User: A tryptophan sits on a helix at the site I want to bind on Muramidase-2, from Eubacteriales.

The target sequence is: MEMVQYTVRPGNTLFGIAQFFQTTVNDILKYNNIQTPDAIFVGQVLTVPAGSAETQYHVARPGDSLWIIAQMHGTTVDNLSRLNGLSNPNVIYPGQIIKVR

My starting antibody Fv is: VH: QVQLVQSGAEVKKPGASVKVSCKASGYTFTNYLIHWVRQAPGQGLEWMGYIYPRYGDTKYAQNFQDRVTMTRDTSISTAYMELSRLRSDDTAVYYCARSPVTPTNPTMEYWGQGTTVTVSS VL: DIVMSQSPSSLSASVGDRVTITCKSSQSVLDSWLKKNHLAWYQQKPGKSPKLLIYWASTRESGVPDRFSGSGSGTDFTLTISSLQPEDFATYYCQQYYLPQTFGQGTKLEIK

This is the structural model for those sequences.
Amino acid sequence: MEMVQYTVRPGNTLFGIAQFFQTTVNDILKYNNIQTPDAIFVGQVLTVPAGSAETQYHVARPGDSLWIIAQMHGTTVDNLSRLNGLSNPNVIYPGQIIKVR
Amino acid sequence: QVQLVQSGAEVKKPGASVKVSCKASGYTFTNYLIHWVRQAPGQGLEWMGYIYPRYGDTKYAQNFQDRVTMTRDTSISTAYMELSRLRSDDTAVYYCARSPVTPTNPTMEYWGQGTTVTVSS
Amino acid sequence: DIVMSQSPSSLSASVGDRVTITCKSSQSVLDSWLKKNHLAWYQQKPGKSPKLLIYWASTRESGVPDRFSGSGSGTDFTLTISSLQPEDFATYYCQQYYLPQTFGQGTKLEIK
């Protein structure tokens, strides 16, 4: 777990920031004394506990796509591609171990 | 030709449950998601959730998490949506819709005809 | 959840007009690896099921006329009908599929 200073950009939410830094909304709230999850503003500096989320995996099944795996685990194809170093998110194989957080 | 045919209109009293069916034909049922979307009279579209028929996995919208159950019977290519503890504001047309599982086009390309559910005392 | 806001809620236009409908998401729906926006547009006529028009923000579904076009990226999206036809009077919805699905509230396009 690594404490990172992050400046909120247009279109950011705590959920999106949490996904990017492999942490949770609750952990971000905890370290920033934010009382409501919707109370962040562009230019606000957050102390983000990067990597605080426990690692979780999904073993790809026949017919799975990265998109359905992302939907099942409450994340995005972008985040899964980054976590797994995938160059082509459209190509996954049955039995492939996909880190989902 | 891809076709989704839904069960007929239902009239229910508050507190009851309703189970709407969606029979698929013209494609391999287990290869596509089935979504459920409702529309109250004069209102917009509201996504309720999906089922992945091959494995039975479901994802429900937060507002329906505690009242909705989505199931399927792969032997007859049919998906089901059951909504419990009905209220008058559950009066709506309920649609099923197919989407691909792949990332190439994960949108609702084929829709059922809709099932009107009326909840009144 | 990603909130989708459409503007305007309704509009009146004449056959032949160029119309634009906007859709804003509460957070980015852009997949940075694929450089694709997880944004779709649907058309719905009274008493009918919705019909998919546009996906990936700008790709027309098969059989959709060229006068329909989508644009935008990130959080701001536009559906444009370049020359309005009688059959285009309907309600239009945007929808994101980046996270669990949500629809905009709809835009009703009426004949003037």

Model: Every structure and binding outcome here is computed, not measured. Numbering runs sequentially along each chain, and antibody residues are marked heavy or light. Each step is compared with the incumbent, the best design so far.

User: What is the expected effect of heavy Y55→N + light Y97→F?

Model: The pair is expected to diminish binding. The mutations lie in CDR-H2 and CDR-L3, but neither this variant nor the starting antibody can be placed reliably on the target, so contacts offer no explanation.

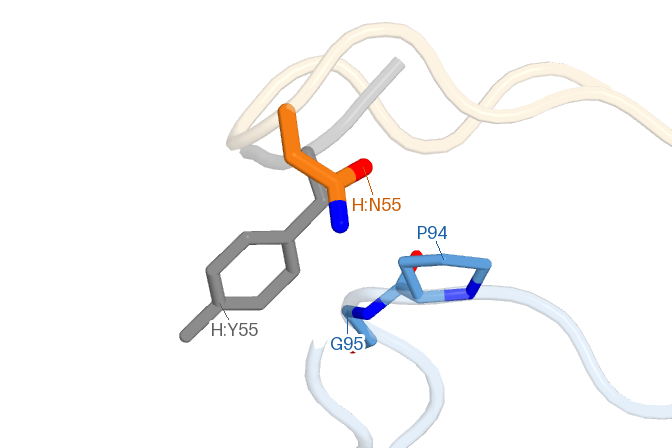
Heavy Y55→N near target P94 and G95, with the old binder laid onto the new pose, the old side chain gray, the new one orange and target residues blue. These views use one predicted model apiece and draw its polar contacts as dashes; the text goes by what most predictions agree on, which may be fewer bonds.

User: Does light Y98→L tend to improve or spoil binding?

Model: It seems to do neither in the predictions, so the start remains the incumbent. This CDR-L3 leucine rests against target T76 and makes a backbone hydrogen bond to target Q71. The start has no dependable pose to compare with.

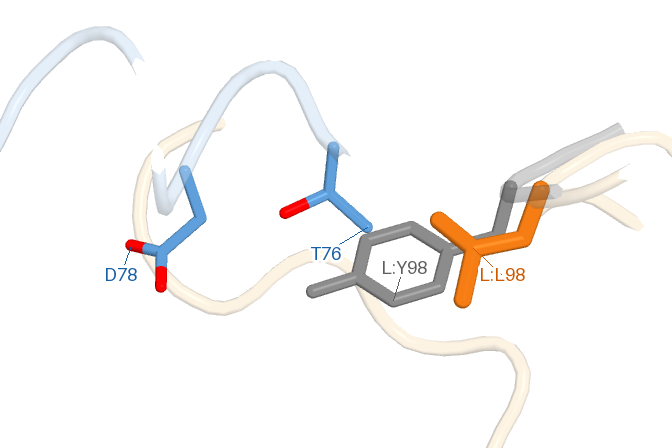
Light Y98→L with target T76 and D78.

User: Is the heavy Y55→Q variant a stronger binder than the incumbent?

Model: No, it is predicted to be weaker. Placement is uncertain before and after. Both amide replacements at this CDR-H2 position come with a loss, suggesting that the ring is useful, though only this step isolates the position.

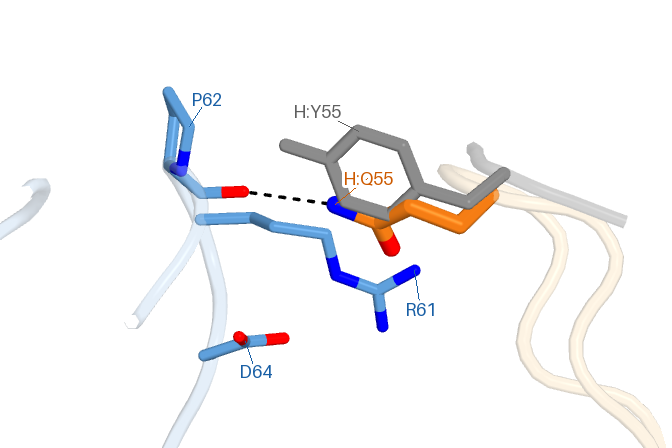
Heavy Y55→Q with target R61, P62 and D64.

User: If I introduce light Y98→N, does binding go down?

Model: Yes, predicted binding drops, and no trustworthy pose emerges. Since leucine is tolerated here, the position may prefer a larger, more hydrophobic side chain than asparagine.

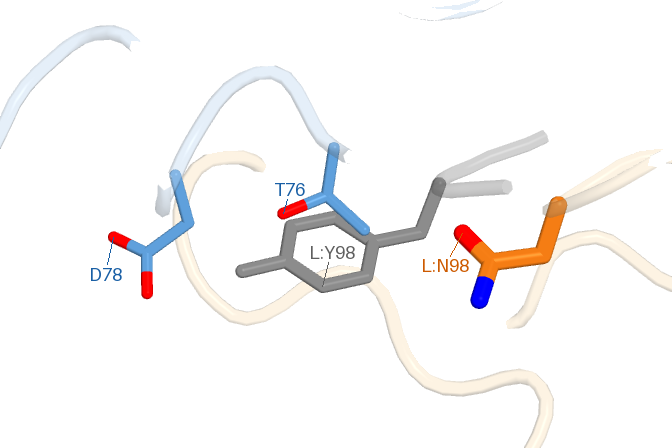
Light Y98→N with target T76 and D78.

User: Does light S32→D improve affinity?

Model: Yes, computed affinity improves, and this becomes the incumbent. The antibody now takes a credible pose, in which the CDR-L1 aspartate makes a backbone hydrogen bond to target D78. That also brings negative charges close together, so the gain may reflect how the loop sits more than any charge match.

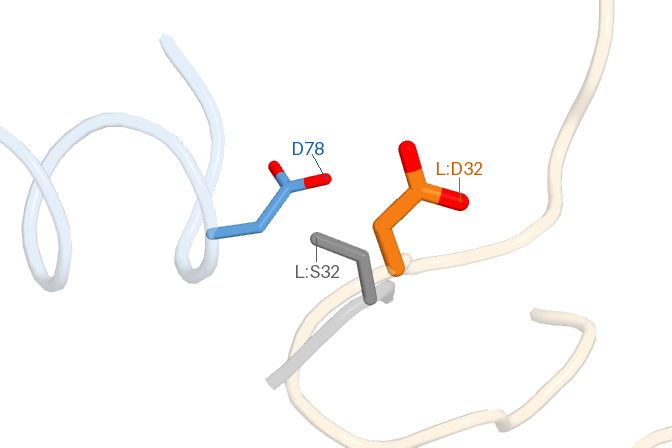
Light S32→D with target D78.

User: Does heavy Y50→I + heavy V101→F favour binding or disfavour it?

Model: It is predicted to disfavour it. In the incumbent, heavy Y50 in CDR-H2 lies against target I68 and Q71, while heavy V101 in CDR-H3 touches target I68 and makes a backbone hydrogen bond to target S65. The variant cannot be placed reliably. Phenylalanine may crowd the helix, but either mutation could be responsible.

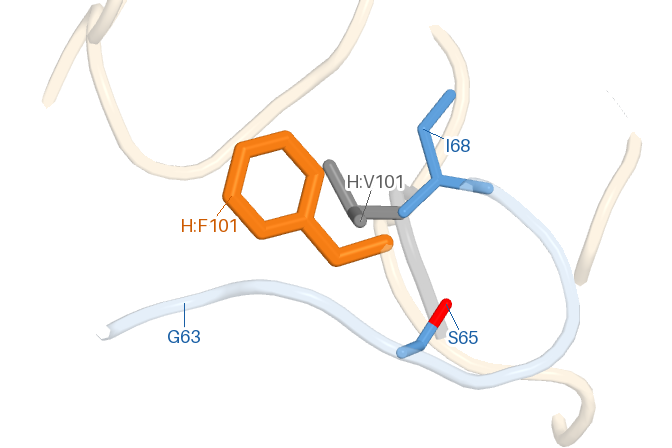
Heavy V101→F laid onto the earlier pose, with target G63, S65 and I68.

User: What should I expect from light Y97→K?

Model: It is expected to diminish binding greatly. The tyrosine only grazes target W67 and Q71, yet with lysine the pose becomes uncertain. Such faint contacts hardly explain so large a loss; perhaps a charge is poorly accommodated in this part of CDR-L3.

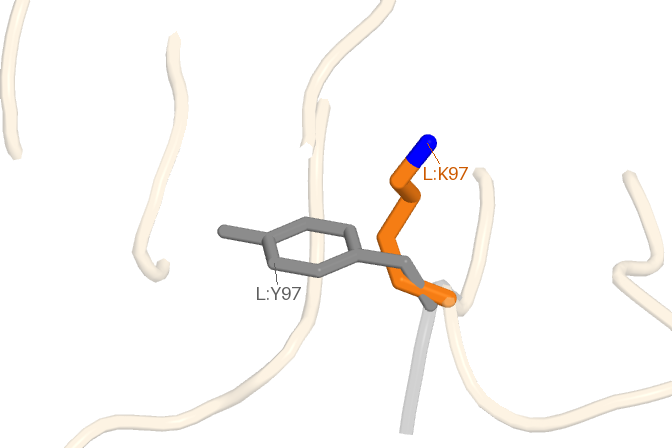
Light Y97→K laid onto the earlier pose, with no target residue close enough to draw.

User: Is light L30→F likely to improve binding or spoil it?

Model: Neither, according to the prediction. Both leucine and phenylalanine merely brush target D78 from CDR-L1, so the added ring seems to find nothing more to hold.

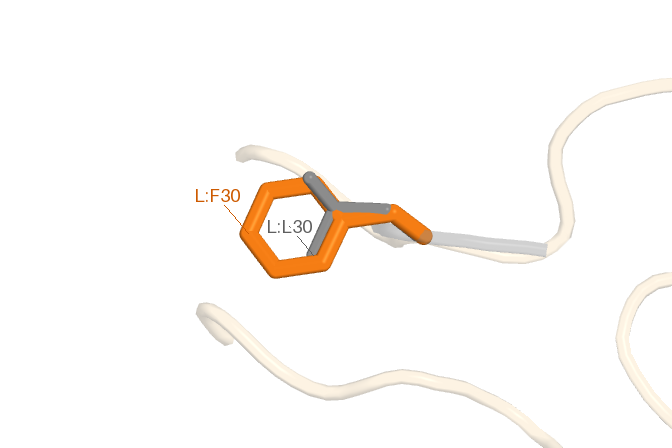
Light L30→F, with no target residue near enough to draw.

User: Does light P100→G make a stronger binder than the incumbent?

Model: Yes, it is predicted to be stronger, and it is carried forward. Either residue only skims target Q71, but neighbouring light L99 now leans on target T75, and the close approach of like charges between light D32 and target D78 disappears. Removing the rigid proline may let CDR-L3 settle differently.

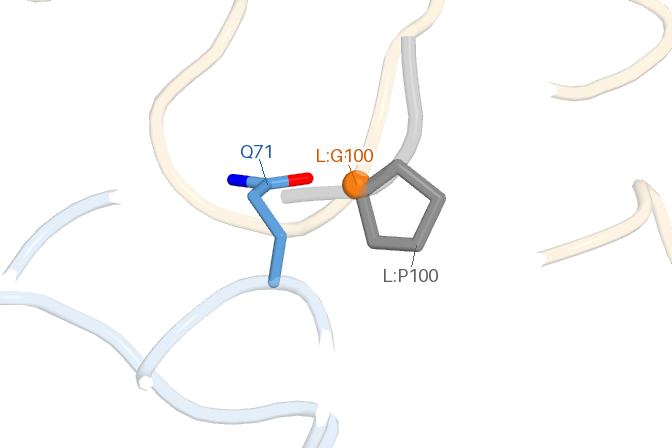
Light P100→G with target Q71.

User: If I put in heavy D57→W, does binding fall?

Model: Yes, modelled binding falls sharply. This CDR-H2 aspartate forms a salt bridge with target R61 and rests against target M72. With tryptophan there is no reliable pose, plausibly because a bulky neutral ring both loses the charge pairing and crowds the site.

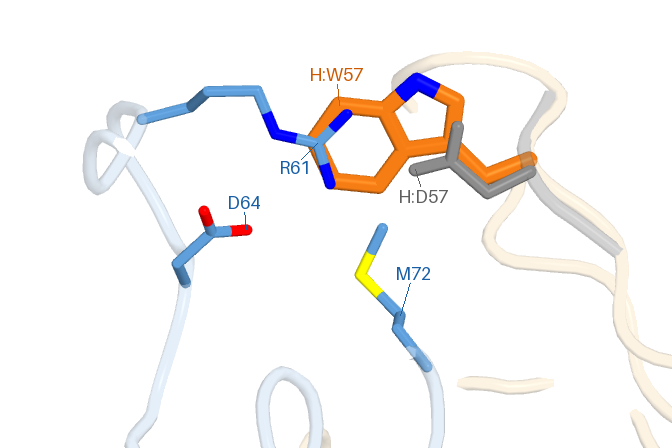
Heavy D57→W laid onto the earlier pose, with target R61, D64 and M72.

User: Does affinity improve with light D31→S + light W33→Y?

Model: Yes, predicted affinity improves, and both CDR-L1 mutations join the incumbent. Light D31 presses its negative charge against target D78, whereas serine hydrogen-bonds to it. At light 33, tyrosine keeps the tryptophan's contacts with target D78, S81 and P89, and trades target L86 for R82.

Elsewhere, heavy Y52 gains a hydrogen bond to target D64 and light L34 meets target V77, although light D32 again nears the charge of target D78. Replacing repulsion with a hydrogen bond is a plausible cause, but neither mutation is tested alone.

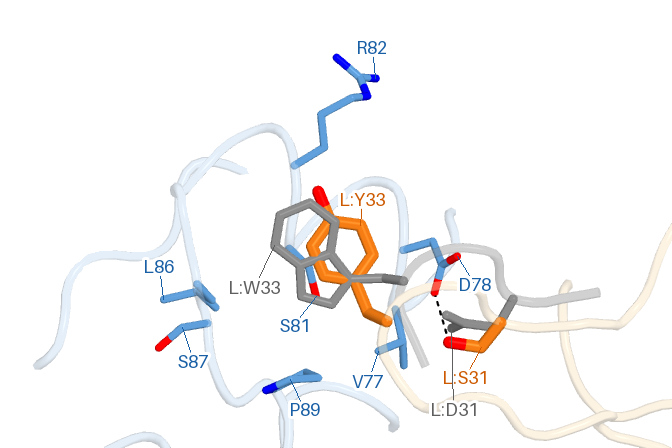
Light D31→S + light W33→Y, with target residues including D78, S81, R82, L86 and P89.

User: Is heavy P106→A + light G100→V favourable or unfavourable for binding?

Model: Neither, it seems from the prediction, and the incumbent stays. Alanine in CDR-H3 sits against target W67 as proline does. The valine adds a backbone hydrogen bond to target Q71, while heavy Y52 loses its bond to target D64. These changes may cancel, and glycine is apparently not the only workable residue at light 100.

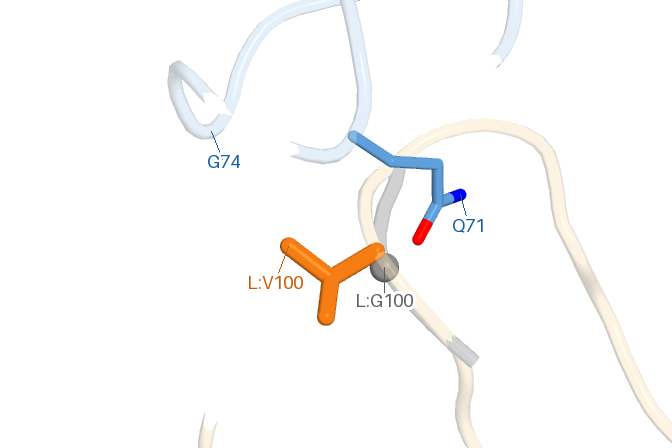
Light G100→V with target Q71 and G74.

User: What effect is heavy Y50→S expected to have?

Model: It is expected to enhance binding, giving a new incumbent. Serine gives up the tyrosine's packing against target I68 and Q71 and scarcely reaches target M72. However, heavy K59 now meets target M72, light Y97 meets target W67, and light Y33 gains a backbone hydrogen bond to target D78.

In exchange, heavy L33 leaves target W67, heavy P103 leaves target N90, and heavy Y52 loses its bond to target D64. The smaller side chain may let both chains seat better overall.

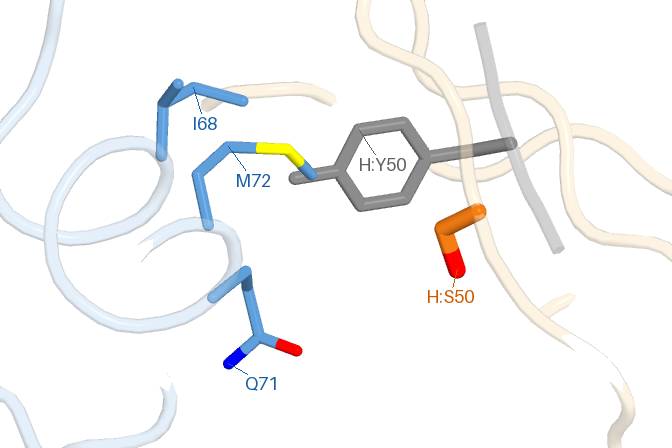
Heavy Y50→S with target I68, Q71 and M72.

User: Does heavy Y52→D + light L30→R tend to help binding or spoil it?

Model: It tends to spoil predicted binding. Heavy Y52 hydrogen-bonds to the backbone of target G63 and covers target I68 and M72; aspartate instead puts a negative charge near target D64. The arginine finds no lasting contact, where leucine grazes target D78.

Light Y98 also loses its hydrogen bond to target D78. Heavy L33 gains contact with target M72 and heavy R54 bonds to the backbone of target P62, apparently without compensating. Losing the ring looks the likelier cause, though the pair leaves that unproven.

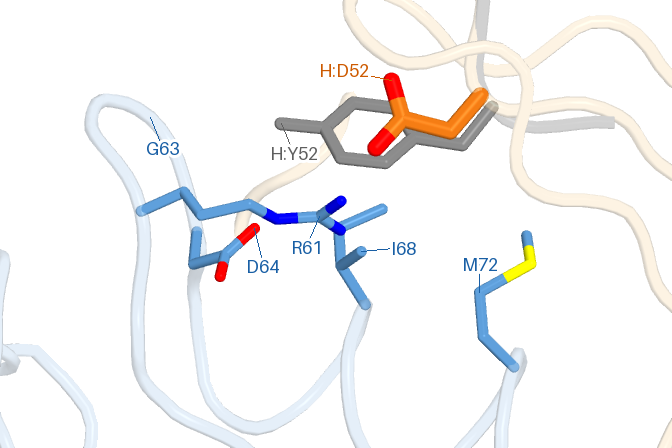
Heavy Y52→D with target R61, G63, D64, I68 and M72.

User: Is the light Y33→F variant stronger than the incumbent?

Model: No, it is predicted to be about equivalent, so tyrosine stays. Phenylalanine retains the backbone hydrogen bond to target D78 and the packing against target D78 and S81. It also spreads over target V77, L86, S87, N88 and P89, while light L34 reaches target P89. The hydroxyl seems dispensable, and the wider contact brings no clear gain.

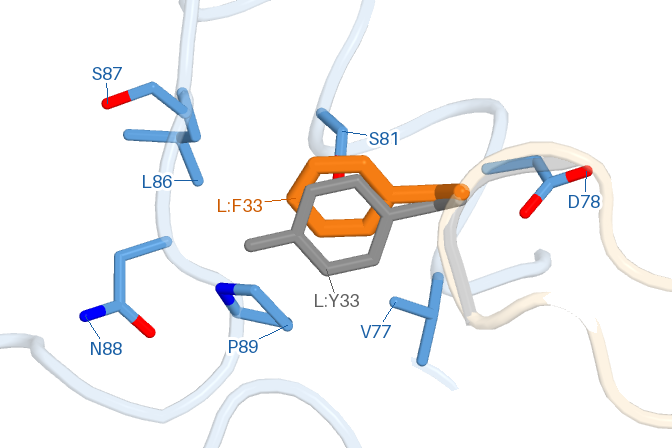
Light Y33→F, with the old binder laid onto the new pose, near target V77, D78, S81 and L86 through P89.

User: With heavy E109→D + light H38→Y, does binding go down?

Model: No, computed binding holds steady, and the incumbent is unchanged. Neither acid at heavy 109 in CDR-H3 keeps in touch with the target, and either ring at light 38 in CDR-L1 lies against target W67. Heavy Y52 regains its hydrogen bond to target D64 as light Y33 loses its backbone bond to target D78, possibly an even trade.

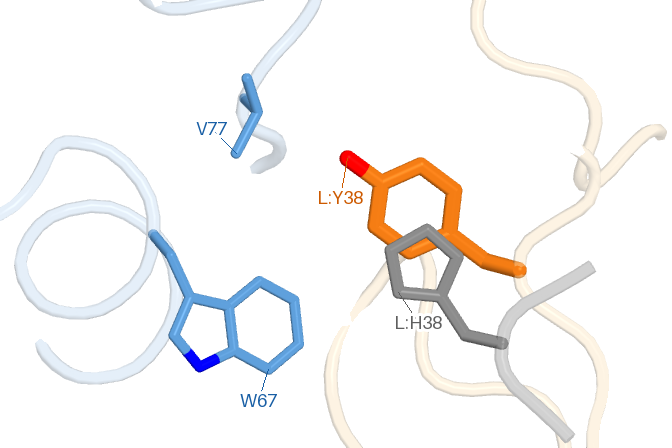
Light H38→Y with target W67 and V77.

User: Does light Y97→V raise affinity?

Model: No, predicted affinity is steady, and the mutation is not kept. Valine contacts target W67 as tyrosine does. Heavy P103 picks up target N90 and light L34 picks up target P89, while heavy L33 leaves target I68. Given the lysine result on an earlier incumbent, this position seems to need hydrophobic character more than a ring.

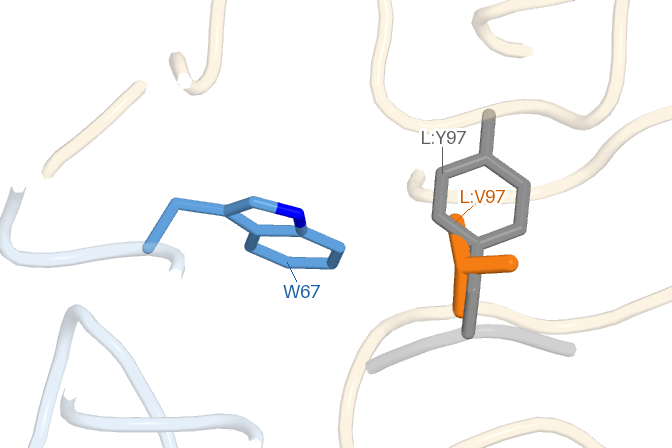
Light Y97→V with target W67.

User: Which design is best overall, and what does this target want from a binder?

Model: The best carries heavy Y50→S + light D31→S + light S32→D + light W33→Y + light P100→G. It is predicted to bind far better than the start, with moderate confidence in its modelled interface.

Its sequence is: VH: QVQLVQSGAEVKKPGASVKVSCKASGYTFTNYLIHWVRQAPGQGLEWMGSIYPRYGDTKYAQNFQDRVTMTRDTSISTAYMELSRLRSDDTAVYYCARSPVTPTNPTMEYWGQGTTVTVSS VL: DIVMSQSPSSLSASVGDRVTITCKSSQSVLSDYLKKNHLAWYQQKPGKSPKLLIYWASTRESGVPDRFSGSGSGTDFTLTISSLQPEDFATYYCQQYYLGQTFGQGTKLEIK

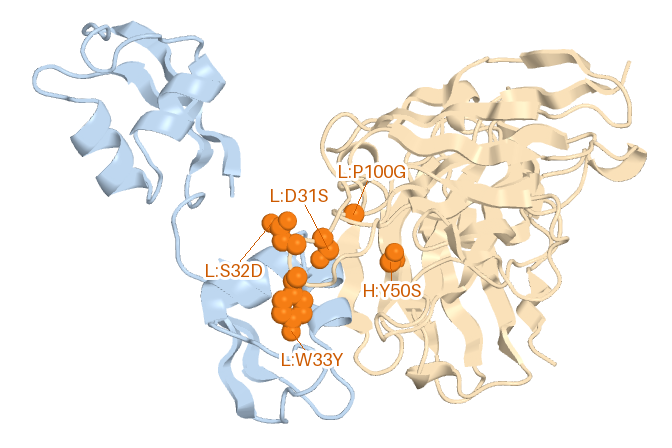
The whole final complex, with the target pale blue, the binder pale orange and side chains that differ from the start as orange spheres.

On the heavy chain, the predictions favour an acid at heavy 57 to pair with target R61, and tyrosines at heavy 52 and 55, which combine packing with hydrogen bonds to the target's loop backbone. Heavy L33, Y52 and V101 cover target I68, and a small serine is preferred to tyrosine at heavy 50.

Around target W67, they favour uncharged packing partners at heavy 106, light 38 and light 97, with some latitude in shape. Near target D78, they favour hydrogen bonding, from light S31 and Y98 and through backbone bonds involving light D32 and Y33, with either tyrosine or phenylalanine serving at light 33. Light Y98 and L99 cover target T76, light Q101 hydrogen-bonds to target Q71, and glycine does better than proline at light 100.

The predictions argue most strongly against lysine at light 97 and tryptophan at heavy 57. They also disfavour amides at heavy 55 or light 98 and, less certainly because those mutations come paired, an acid at heavy 52 or a bulky ring at heavy 101.